# Side-chain swaps in a minibinder against a four helix bundle protein

The target was a four helix bundle protein from Flavobacteriales.

Target sequence: MNDFKRHNFKKLKIWQMSMELSKLTLDLTDTFSTYEKYGLKSQMDRCSISIPSNIAEGSSRTNKSFSHFLDISLGSSFELQTQILLANHRKYLSDEKCEIFESKIEEFQRATMVFQNMLNRSDE

Starting binder sequence: QDLKIRSLVLKKDEEEGQYIIYDNQDNIVDYFGKSLEKAIKALKEVGKIYGVPYKALENNGDILLEN

A model of the two together, with the target as the first chain:
Amino acid sequence: MNDFKRHNFKKLKIWQMSMELSKLTLDLTDTFSTYEKYGLKSQMDRCSISIPSNIAEGSSRTNKSFSHFLDISLGSSFELQTQILLANHRKYLSDEKCEIFESKIEEFQRATMVFQNMLNRSDE
Amino acid sequence: QDLKIRSLVLKKDEEEGQYIIYDNQDNIVDYFGKSLEKAIKALKEVGKIYGVPYKALENNGDILLEN
Repeated sequence: MNDFKRHNFKKLKIWQMSMELSKLTLDLTDTFSTYEKYGLKSQMDRCSISIPSNIAEGSSRTNKSFSHFLDISLGSSFELQTQILLANHRKYLSDEKCEIFESKIEEFQRATMVFQNMLNRSDE
Repeated sequence: QDLKIRSLVLKKDEEEGQYIIYDNQDNIVDYFGKSLEKAIKALKEVGKIYGVPYKALENNGDILLEN
């Protein structure tokens, strides 16, 4: 028997953090040049939305399957981090805002790895 | 909308009887099974990782331990 509720994803801290990343990303990419509409903006929008989406989907499954979906969310967060750095290189956000954004991404990554590690060690 | 984890509380979930670590905004940081000993060990680990104060509560709300 599972030791936690699978459908309680809105209470999960990592889901809350991932929603913040998505919202910040969508707000940021709305300011990008129209040149990026099908390039960097499109990639970042999809990537950022994937992060909370995979957490929510994984929360409906067994612990082992949830851990796999967390891997997918983490992968998307590393992609987003790369894309934020590229956006900063293109001057779409300041160095200061880029540092804040990276800090939030890294905080999400740490929280998710901690959660995932505990999930994998659960004796049920 | 400050999502920073500033403190941690371990308590037993009333509905399913398992131990859960919450943050200062009552969001779930981690789940644990029914072993208080393992849950306290995890609380200390997670508290160290985040560098924040933490406490564990008994069922009656009394503080079992605090850092």

Every structure and outcome here comes from computed predictions rather than from measurement.

## Step 1: Asn27 to Phe

Swapping binder Asn27 to Phe was predicted to be highly favorable for binding compared with the starting design. On the binder's third strand, Asn27 had rested against target Lys13 alone, whereas the ring also reached target Lys11 and Gln16. Those side chains have polar tips but carbon-rich stems, which probably suited a flat, nonpolar partner. Binder Tyr50 also gained contact with target Arg110, while binder Asp26 lost a backbone hydrogen bond to target Lys11. Phe27 was carried forward.

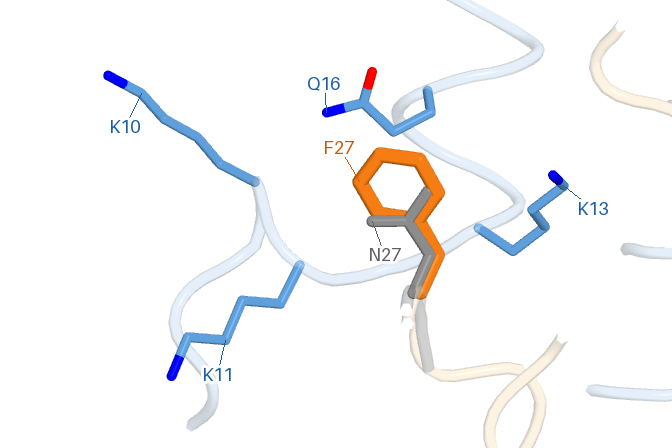
Binder Asn27 to Phe, with the old side chain in gray, the new one in orange, and target Lys10, Lys11, Lys13 and Gln16 in blue. Only one of the repeated predictions is pictured each time, with dashes for its possible hydrogen bonds; a bond that most other predictions lack is treated as absent in the text.

## Step 2: Gln25 to Trp and Tyr31 to Leu

The predicted outcome for binder Gln25 to Trp with Tyr31 to Leu, against the best design so far, was a loss. The loop glutamine had hydrogen bonded to target Lys13, which tryptophan only grazed. On the third strand, Leu31 kept the tyrosine's contacts with target Phe4 and Phe115 but missed Leu12. Either change could have been responsible, and the pair was dropped.

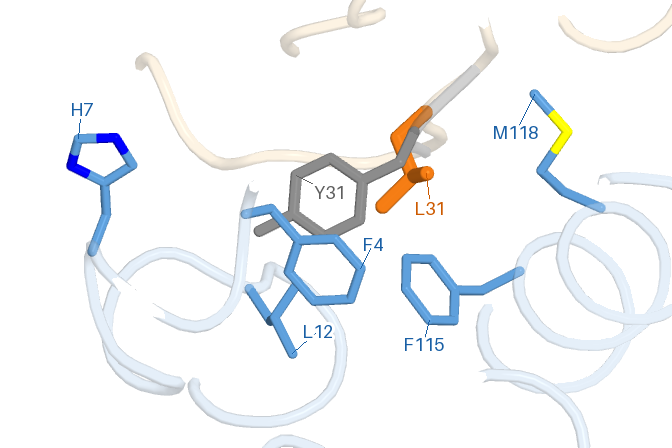
Binder Tyr31 to Leu, near target Phe4, Leu12 and Phe115.

## Step 3: Gln25 to Trp and Ile49 to Tyr

With binder Gln25 to Trp and Ile49 to Tyr, modelled recognition of the target was far poorer than in the best design so far. The variant could not be placed reliably, so its contacts were unknown. Ile49, on the binder's helix, had touched target Val114, and a large phenol may have fitted badly there, though the loop swap also removed a hydrogen-bonding glutamine. Neither was kept.

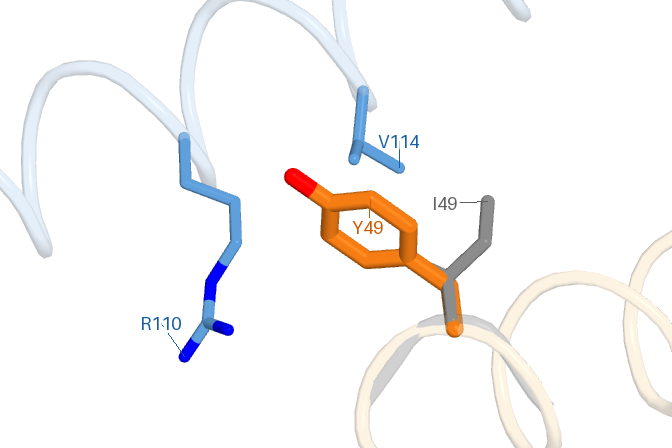
Binder Ile49 to Tyr, overlaid on the earlier pose beside target Arg110 and Val114.

## Step 4: Phe27 to Gln and Glu45 to Gln

According to the structural model, binder Phe27 to Gln with Glu45 to Gln decreased binding. Gln27 hydrogen bonded to target Lys13 and still met Gln16, but gave up the ring's contact with target Lys11. On the helix, Gln45 replaced a salt bridge to target Arg121 with a neutral hydrogen bond. The new bonds apparently did not repay the lost packing and charge pairing, and both swaps were set aside.

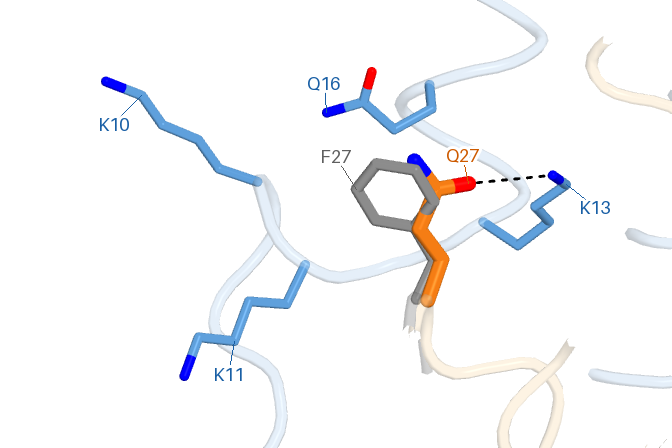
Binder Phe27 to Gln, with target Lys10, Lys11, Lys13 and Gln16.

## Step 5: Lys38 to Tyr

Set against the best design so far, binder Lys38 to Tyr was computed to be worse. This helix lysine had formed a salt bridge with target Asp123, while the uncharged tyrosine found no lasting partner. Binder Tyr31 also lost contact with target Phe4. The missing charge pair was the simplest explanation, and Lys38 stayed.

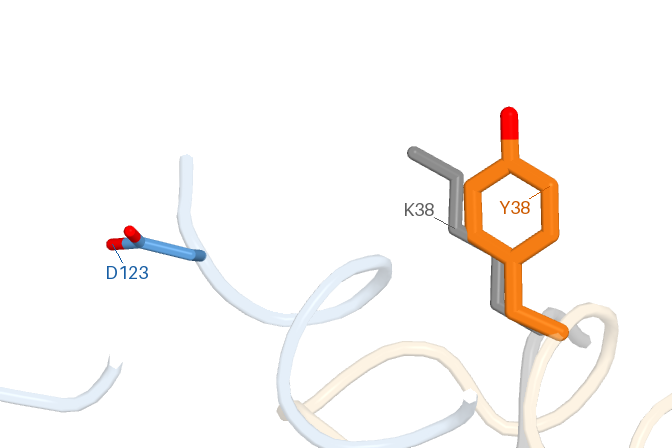
Binder Lys38 to Tyr, beside target Asp123.

## Step 6: Ile5 to Gln and Gln25 to Asp

Binder Ile5 to Gln with Gln25 to Asp was predicted to be strongly unfavorable. Both original loop residues had engaged target Lys13, one through packing and the other through a hydrogen bond. An aspartate near a lysine might seem attractive, but no dependable bound arrangement emerged to show a salt bridge or to reveal which swap did the harm. Both were discarded.

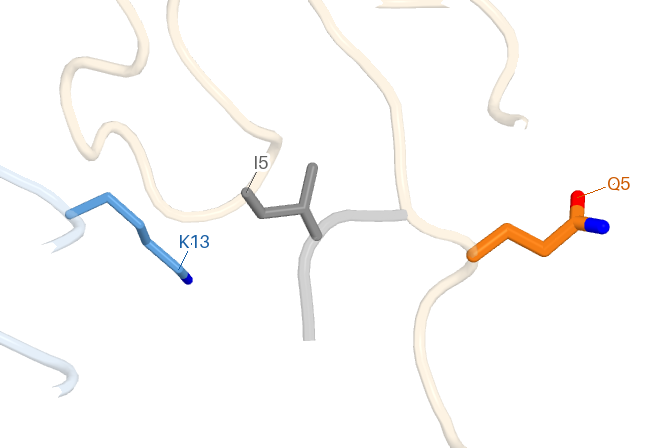
Binder Ile5 to Gln, overlaid on the earlier pose beside target Lys13.

## Step 7: Tyr31 to Leu and Tyr50 to Gln

For binder Tyr31 to Leu with Tyr50 to Gln, the computed result was a large loss relative to the best design so far. Tyr31 had lain against target Phe4, Leu12 and Phe115, and helix residue Tyr50 against target Arg110, Ala111 and Val114. Removing both rings may have stripped away too much packing surface, but the variant's placement was too uncertain to tell. The pair was not retained.

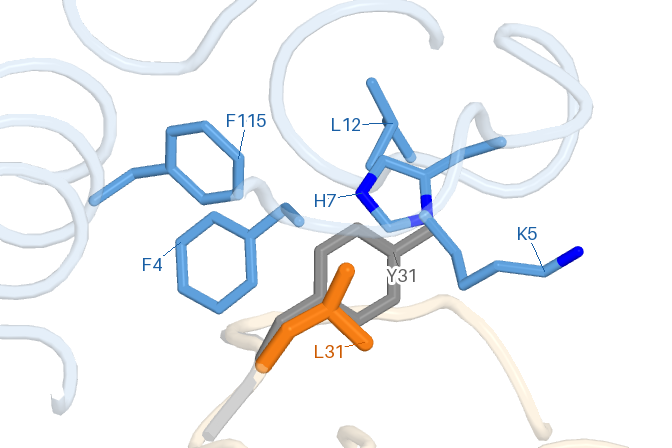
Binder Tyr31 to Leu, overlaid on the earlier pose near target Phe4, Leu12 and Phe115.

## Step 8: Val29 to Leu and Tyr31 to Leu

In the variant with binder Val29 to Leu and Tyr31 to Leu, predicted recognition improved over the best design so far. On the third strand, Val29 had only brushed target Lys13 and Phe115, and the longer leucine settled against Lys13. Leu31 again kept target Phe4 and Phe115 while losing Leu12.

Nearby, binder Asp30 gained a hydrogen bond to the backbone of target Phe115, and binder Phe32 reached target Arg121, although binder Ile5 left target Lys13. The strand as a whole may have seated better. Leu31 had also appeared in two poorer variants and was never tested alone, so its own contribution remained unclear. Both leucines were carried forward.

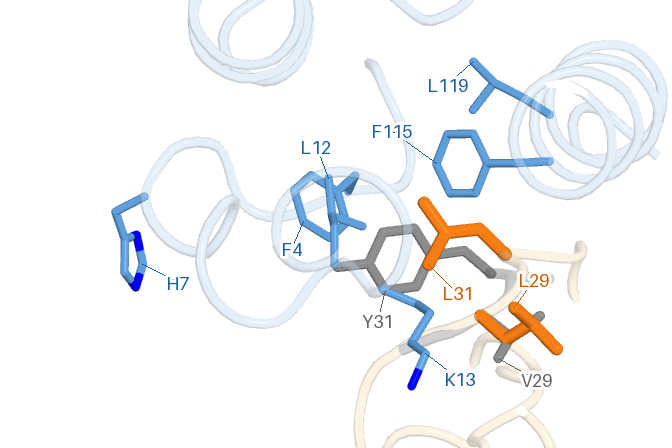
Binder Val29 to Leu and Tyr31 to Leu, near target Phe4, Leu12, Lys13 and Phe115.

## Step 9: Gln18 to Asn and Phe27 to Gln

In the model, binder Gln18 to Asn with Phe27 to Gln sharply decreased binding. Position 18, on the second strand, only skimmed the target's N-terminal end with either side chain. Gln27 hydrogen bonded to target Gln16 but lost the ring's packing against target Lys11 and Lys13. That loss was a plausible cause, and a new salt bridge from binder Lys4 to target Glu107 did not rescue the variant. Neither swap was kept.

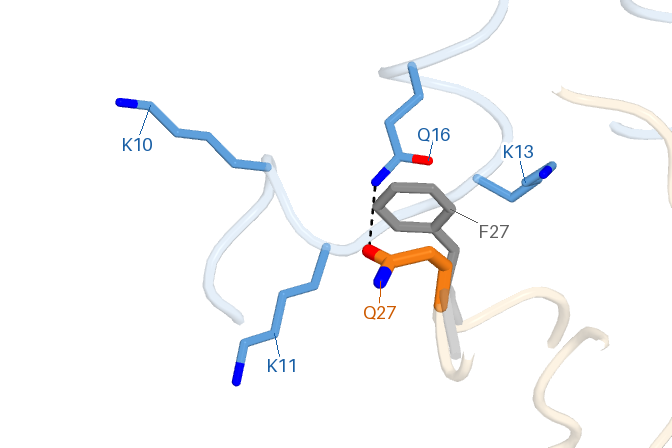
Binder Phe27 to Gln, among target Lys10, Lys11, Lys13 and Gln16.

## Step 10: Gln18 to Ser and Ala42 to Val

Compared with the best design so far, binder Gln18 to Ser with Ala42 to Val was predicted to be far worse. Gln18 had hardly engaged target Asp3, whereas Ala42, on the helix, sat against target Met118. Branched valine is bulkier and less suited to helices, so it may have disturbed that fit. No trustworthy complex was available to check this, and the pair was dropped.

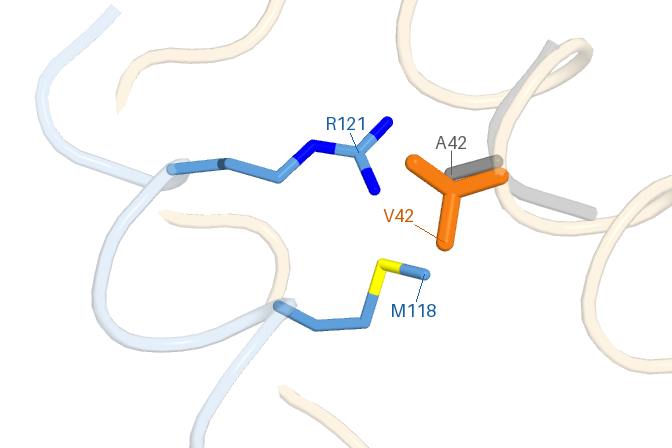
Binder Ala42 to Val, overlaid on the earlier pose beside target Met118 and Arg121.

## Step 11: Phe32 to Leu

Binder Phe32 to Leu was computed to be very unfavorable. The ring, on the third strand, had contacted target Met118 and Arg121. Leucine held no consistent contact, and the binder adopted a different pose. In this sequence, the ring seemed to help hold the strand in place, and the swap was not adopted.

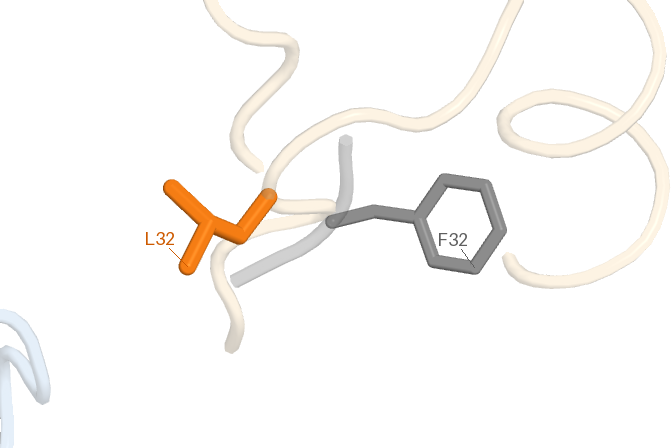
Binder Phe32 to Leu, with the old binder overlaid on the new pose and no target residue near enough to draw.

## Step 12: Leu29 to Phe and Asp30 to Phe

The expected outcome of binder Leu29 to Phe with Asp30 to Phe, relative to the best design so far, was a loss. The pose shifted, and position 29 left target Lys13 for Ala111, Val114 and Met118. Phe30 met target Phe115, Met118 and Leu119 but lacked the aspartate's hydrogen bond.

Binder Ile5 and Tyr50 gained contacts, yet binder Leu31 lost target Phe115 and binder Phe32 lost target Arg121. The rings may have found hydrophobic partners at their neighbors' expense. Both were set aside.

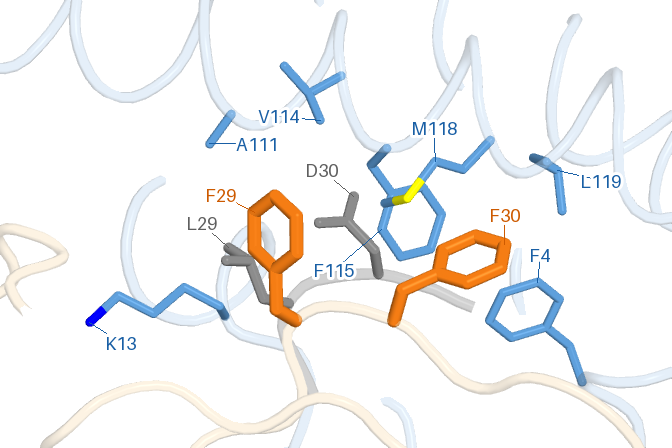
Binder Leu29 to Phe and Asp30 to Phe, near target Lys13, Ala111, Val114, Phe115, Met118 and Leu119.

## Step 13: Asp30 to Ala

With binder Asp30 to Ala, predicted recognition was much poorer than in the best design so far. Asp30 had touched target Met118 and hydrogen bonded to the backbone of target Phe115. A methyl side chain cannot make that bond, which may have mattered with these particular neighbors, but the variant had no well-defined placement to inspect. The design stayed as it was.

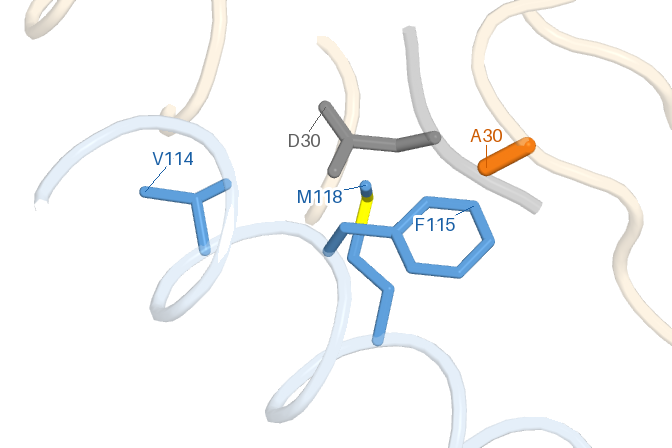
Binder Asp30 to Ala, with target Val114, Phe115 and Met118.

## Step 14: Ile28 to Thr and Tyr50 to Glu

The model indicated that binder Ile28 to Thr with Tyr50 to Glu greatly decreased binding. Ile28 had paired its backbone with those of target Lys11 and Lys13 while packing against Lys11 and Leu12. Tyr50 had rested on target Ala111. Both swaps added polarity at packing sites, a possible cause, although no reliable pose emerged. Neither was retained.

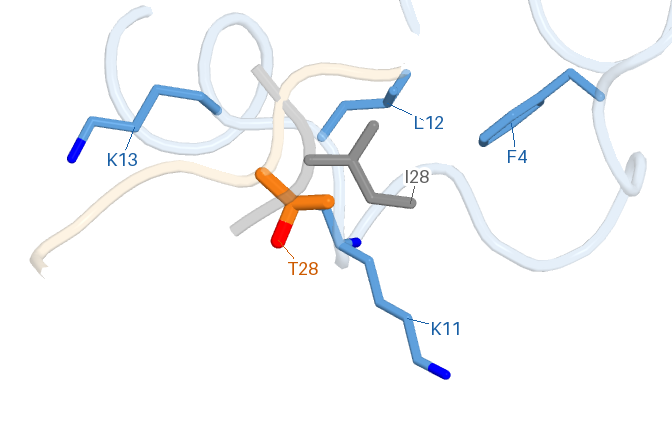
Binder Ile28 to Thr, overlaid on the earlier pose near target Phe4, Lys11, Leu12 and Lys13.

## Step 15: Glu15 to Gln and Ile28 to Met

Against the best design so far, binder Glu15 to Gln with Ile28 to Met came out worse in the prediction. Loop position 15 went from no stable contact to a glancing one with target Asp3. Met28 preserved the backbone pairing and the packing partners of isoleucine. However, binder Leu3, Leu31 and Phe32 lost contact with target Gln16, Phe4 and Arg121, respectively. Flexible methionine may have braced the strand less well. The pair was discarded.

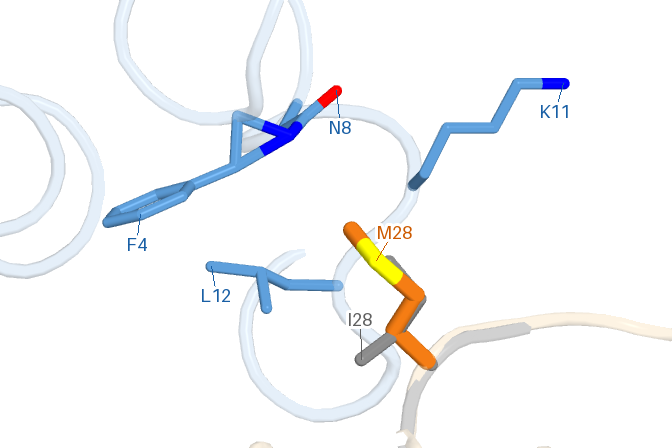
Binder Ile28 to Met, with target Phe4, Asn8, Lys11 and Leu12.

## Step 16: Lys4 to Leu and Tyr50 to Phe

Binder Lys4 to Leu with Tyr50 to Phe was modelled as strongly unfavorable. Loop position 4 traded a faint contact with target Lys13 for one with Glu107. Phe50 kept target Ala111 and added Glu107 and Arg110, and binder Ile5 gained contacts too.

In exchange, binder Leu3 lost target Met17, binder Ala42 lost target Met118, and binder Asp30 lost its hydrogen bond. The new contacts seemed a poor trade, and neither swap was kept.

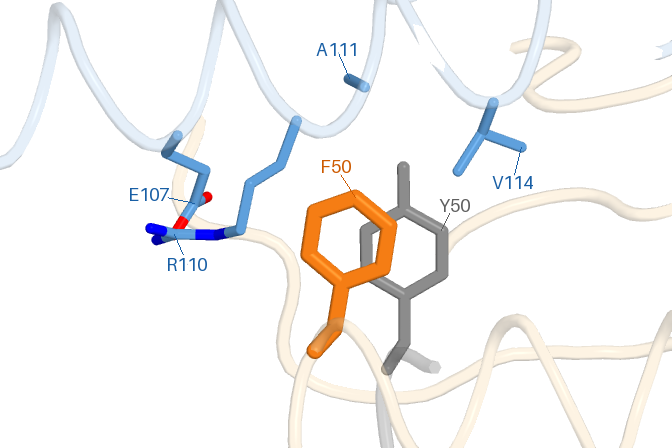
Binder Tyr50 to Phe, with target Glu107, Arg110, Ala111 and Val114.

## Step 17: Leu29 to Ile and Ile49 to Ser

For binder Leu29 to Ile with Ile49 to Ser, the predicted result was a large loss against the best design so far. Ile29 still touched target Lys13, but small, polar Ser49 gave up the packing against target Arg110 and Val114. Binder Ile5 regained target Lys13, while binder Asp30 and Leu31 lost their links to target Phe115. The uncovered helix patch was a plausible cause, though not an isolated one. Both swaps were dropped.

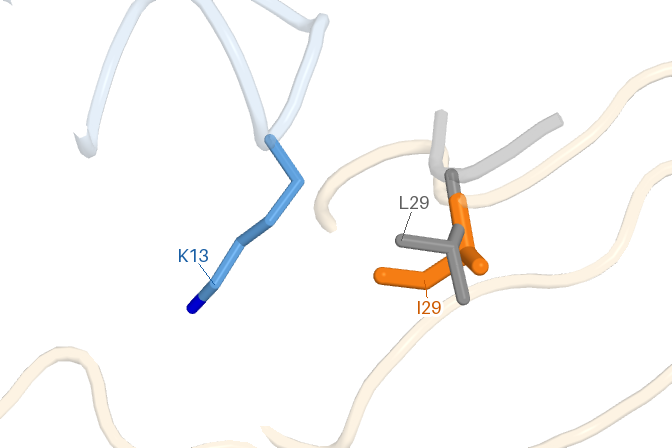
Binder Leu29 to Ile, beside target Lys13.

## Step 18: Asp30 to Ala and Phe32 to Leu

With binder Asp30 to Ala and Phe32 to Leu together, computed recognition improved over the best design so far. Both smaller side chains lay against target Met118. The hydrogen bond to target Phe115 disappeared, as did the contacts of binder position 32 with target Arg121 and binder Leu31 with target Phe4.

Each swap alone had been predicted to be far worse in this same background, so their effects were not additive. Perhaps trimming both let the strand settle around target Met118, but the contacts did not explain the reversal. Both were carried forward.

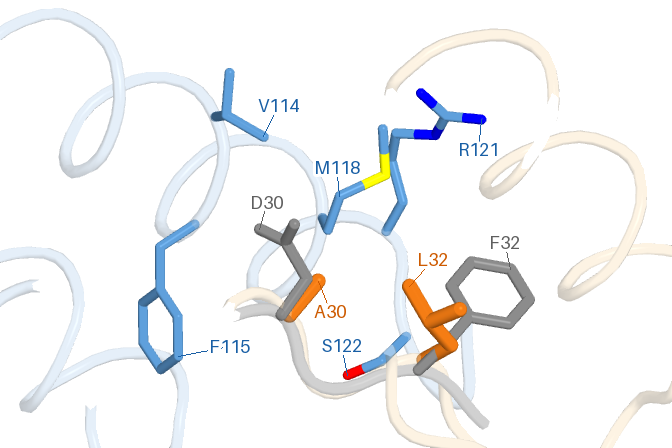
Binder Asp30 to Ala and Phe32 to Leu, near target Val114, Phe115, Met118 and Arg121.

## Step 19: Glu15 to Asn

According to the model, binder Glu15 to Asn left binding about the same. Neither side chain made a persistent contact from this loop, which probably explained why removing the charge mattered so little. Glu15 stayed.

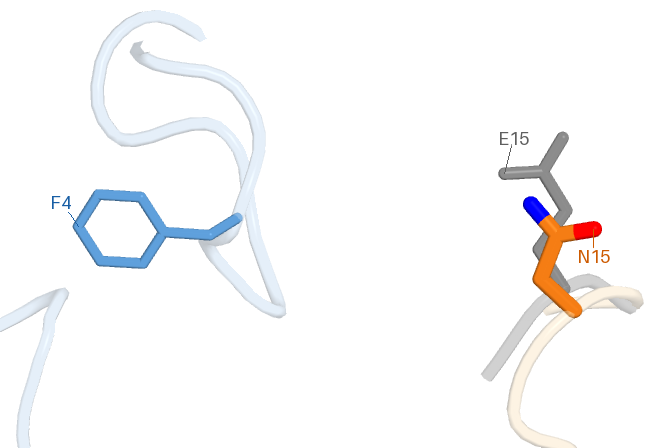
Binder Glu15 to Asn, with target Phe4.

## What the predictions favored

The best design overall came from step 18 and was predicted to bind far better than the start. It carried Asn27 to Phe, Val29 to Leu, Asp30 to Ala, Tyr31 to Leu and Phe32 to Leu, and its interface was modelled with confidence.

Final binder sequence: QDLKIRSLVLKKDEEEGQYIIYDNQDFILALLGKSLEKAIKALKEVGKIYGVPYKALENNGDILLEN

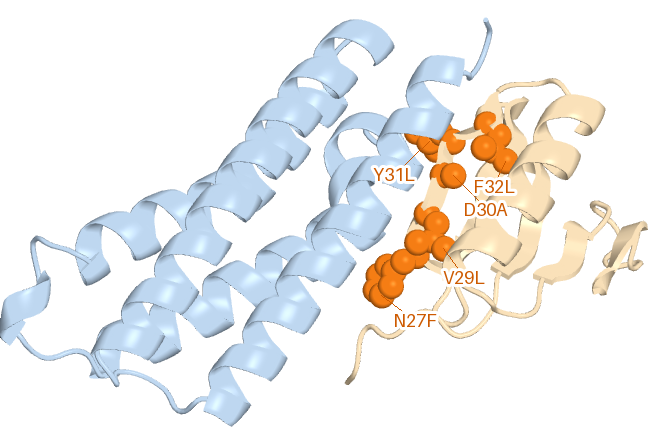
The final complex, with the target in pale blue, the binder in pale orange and the side chains that differ from the start as orange spheres.

The predictions favored a nonpolar third strand, paired through the backbone of binder Ile28 with target Lys11 and Lys13. The clearest preference was an aromatic ring at binder position 27, across target Lys11, Lys13 and Gln16. Binder Leu3 and Leu29 added packing in this region, while acidic Asp23 and polar Gln25 bonded to target Lys13.

Along the target's C-terminal helix, they favored modestly sized hydrophobic groups: binder Leu31 on target Phe115, binder Ala30, Leu32 and Ala42 around target Met118, and binder Val46 and Ile49 on target Val114. Binder Tyr50 lay against target Arg110, and binder Glu45 supplied a negative charge for target Arg121.

They disfavored variants with polar replacements at binder positions 27, 28, 49 or 50, rings at both 29 and 30, or changes at 25 or 42, although this evidence came from paired swaps. Tyrosine in place of binder Lys38 also fared worse. Ala30 and Leu32 were favored only together, so neighboring positions on this strand were best judged in combination.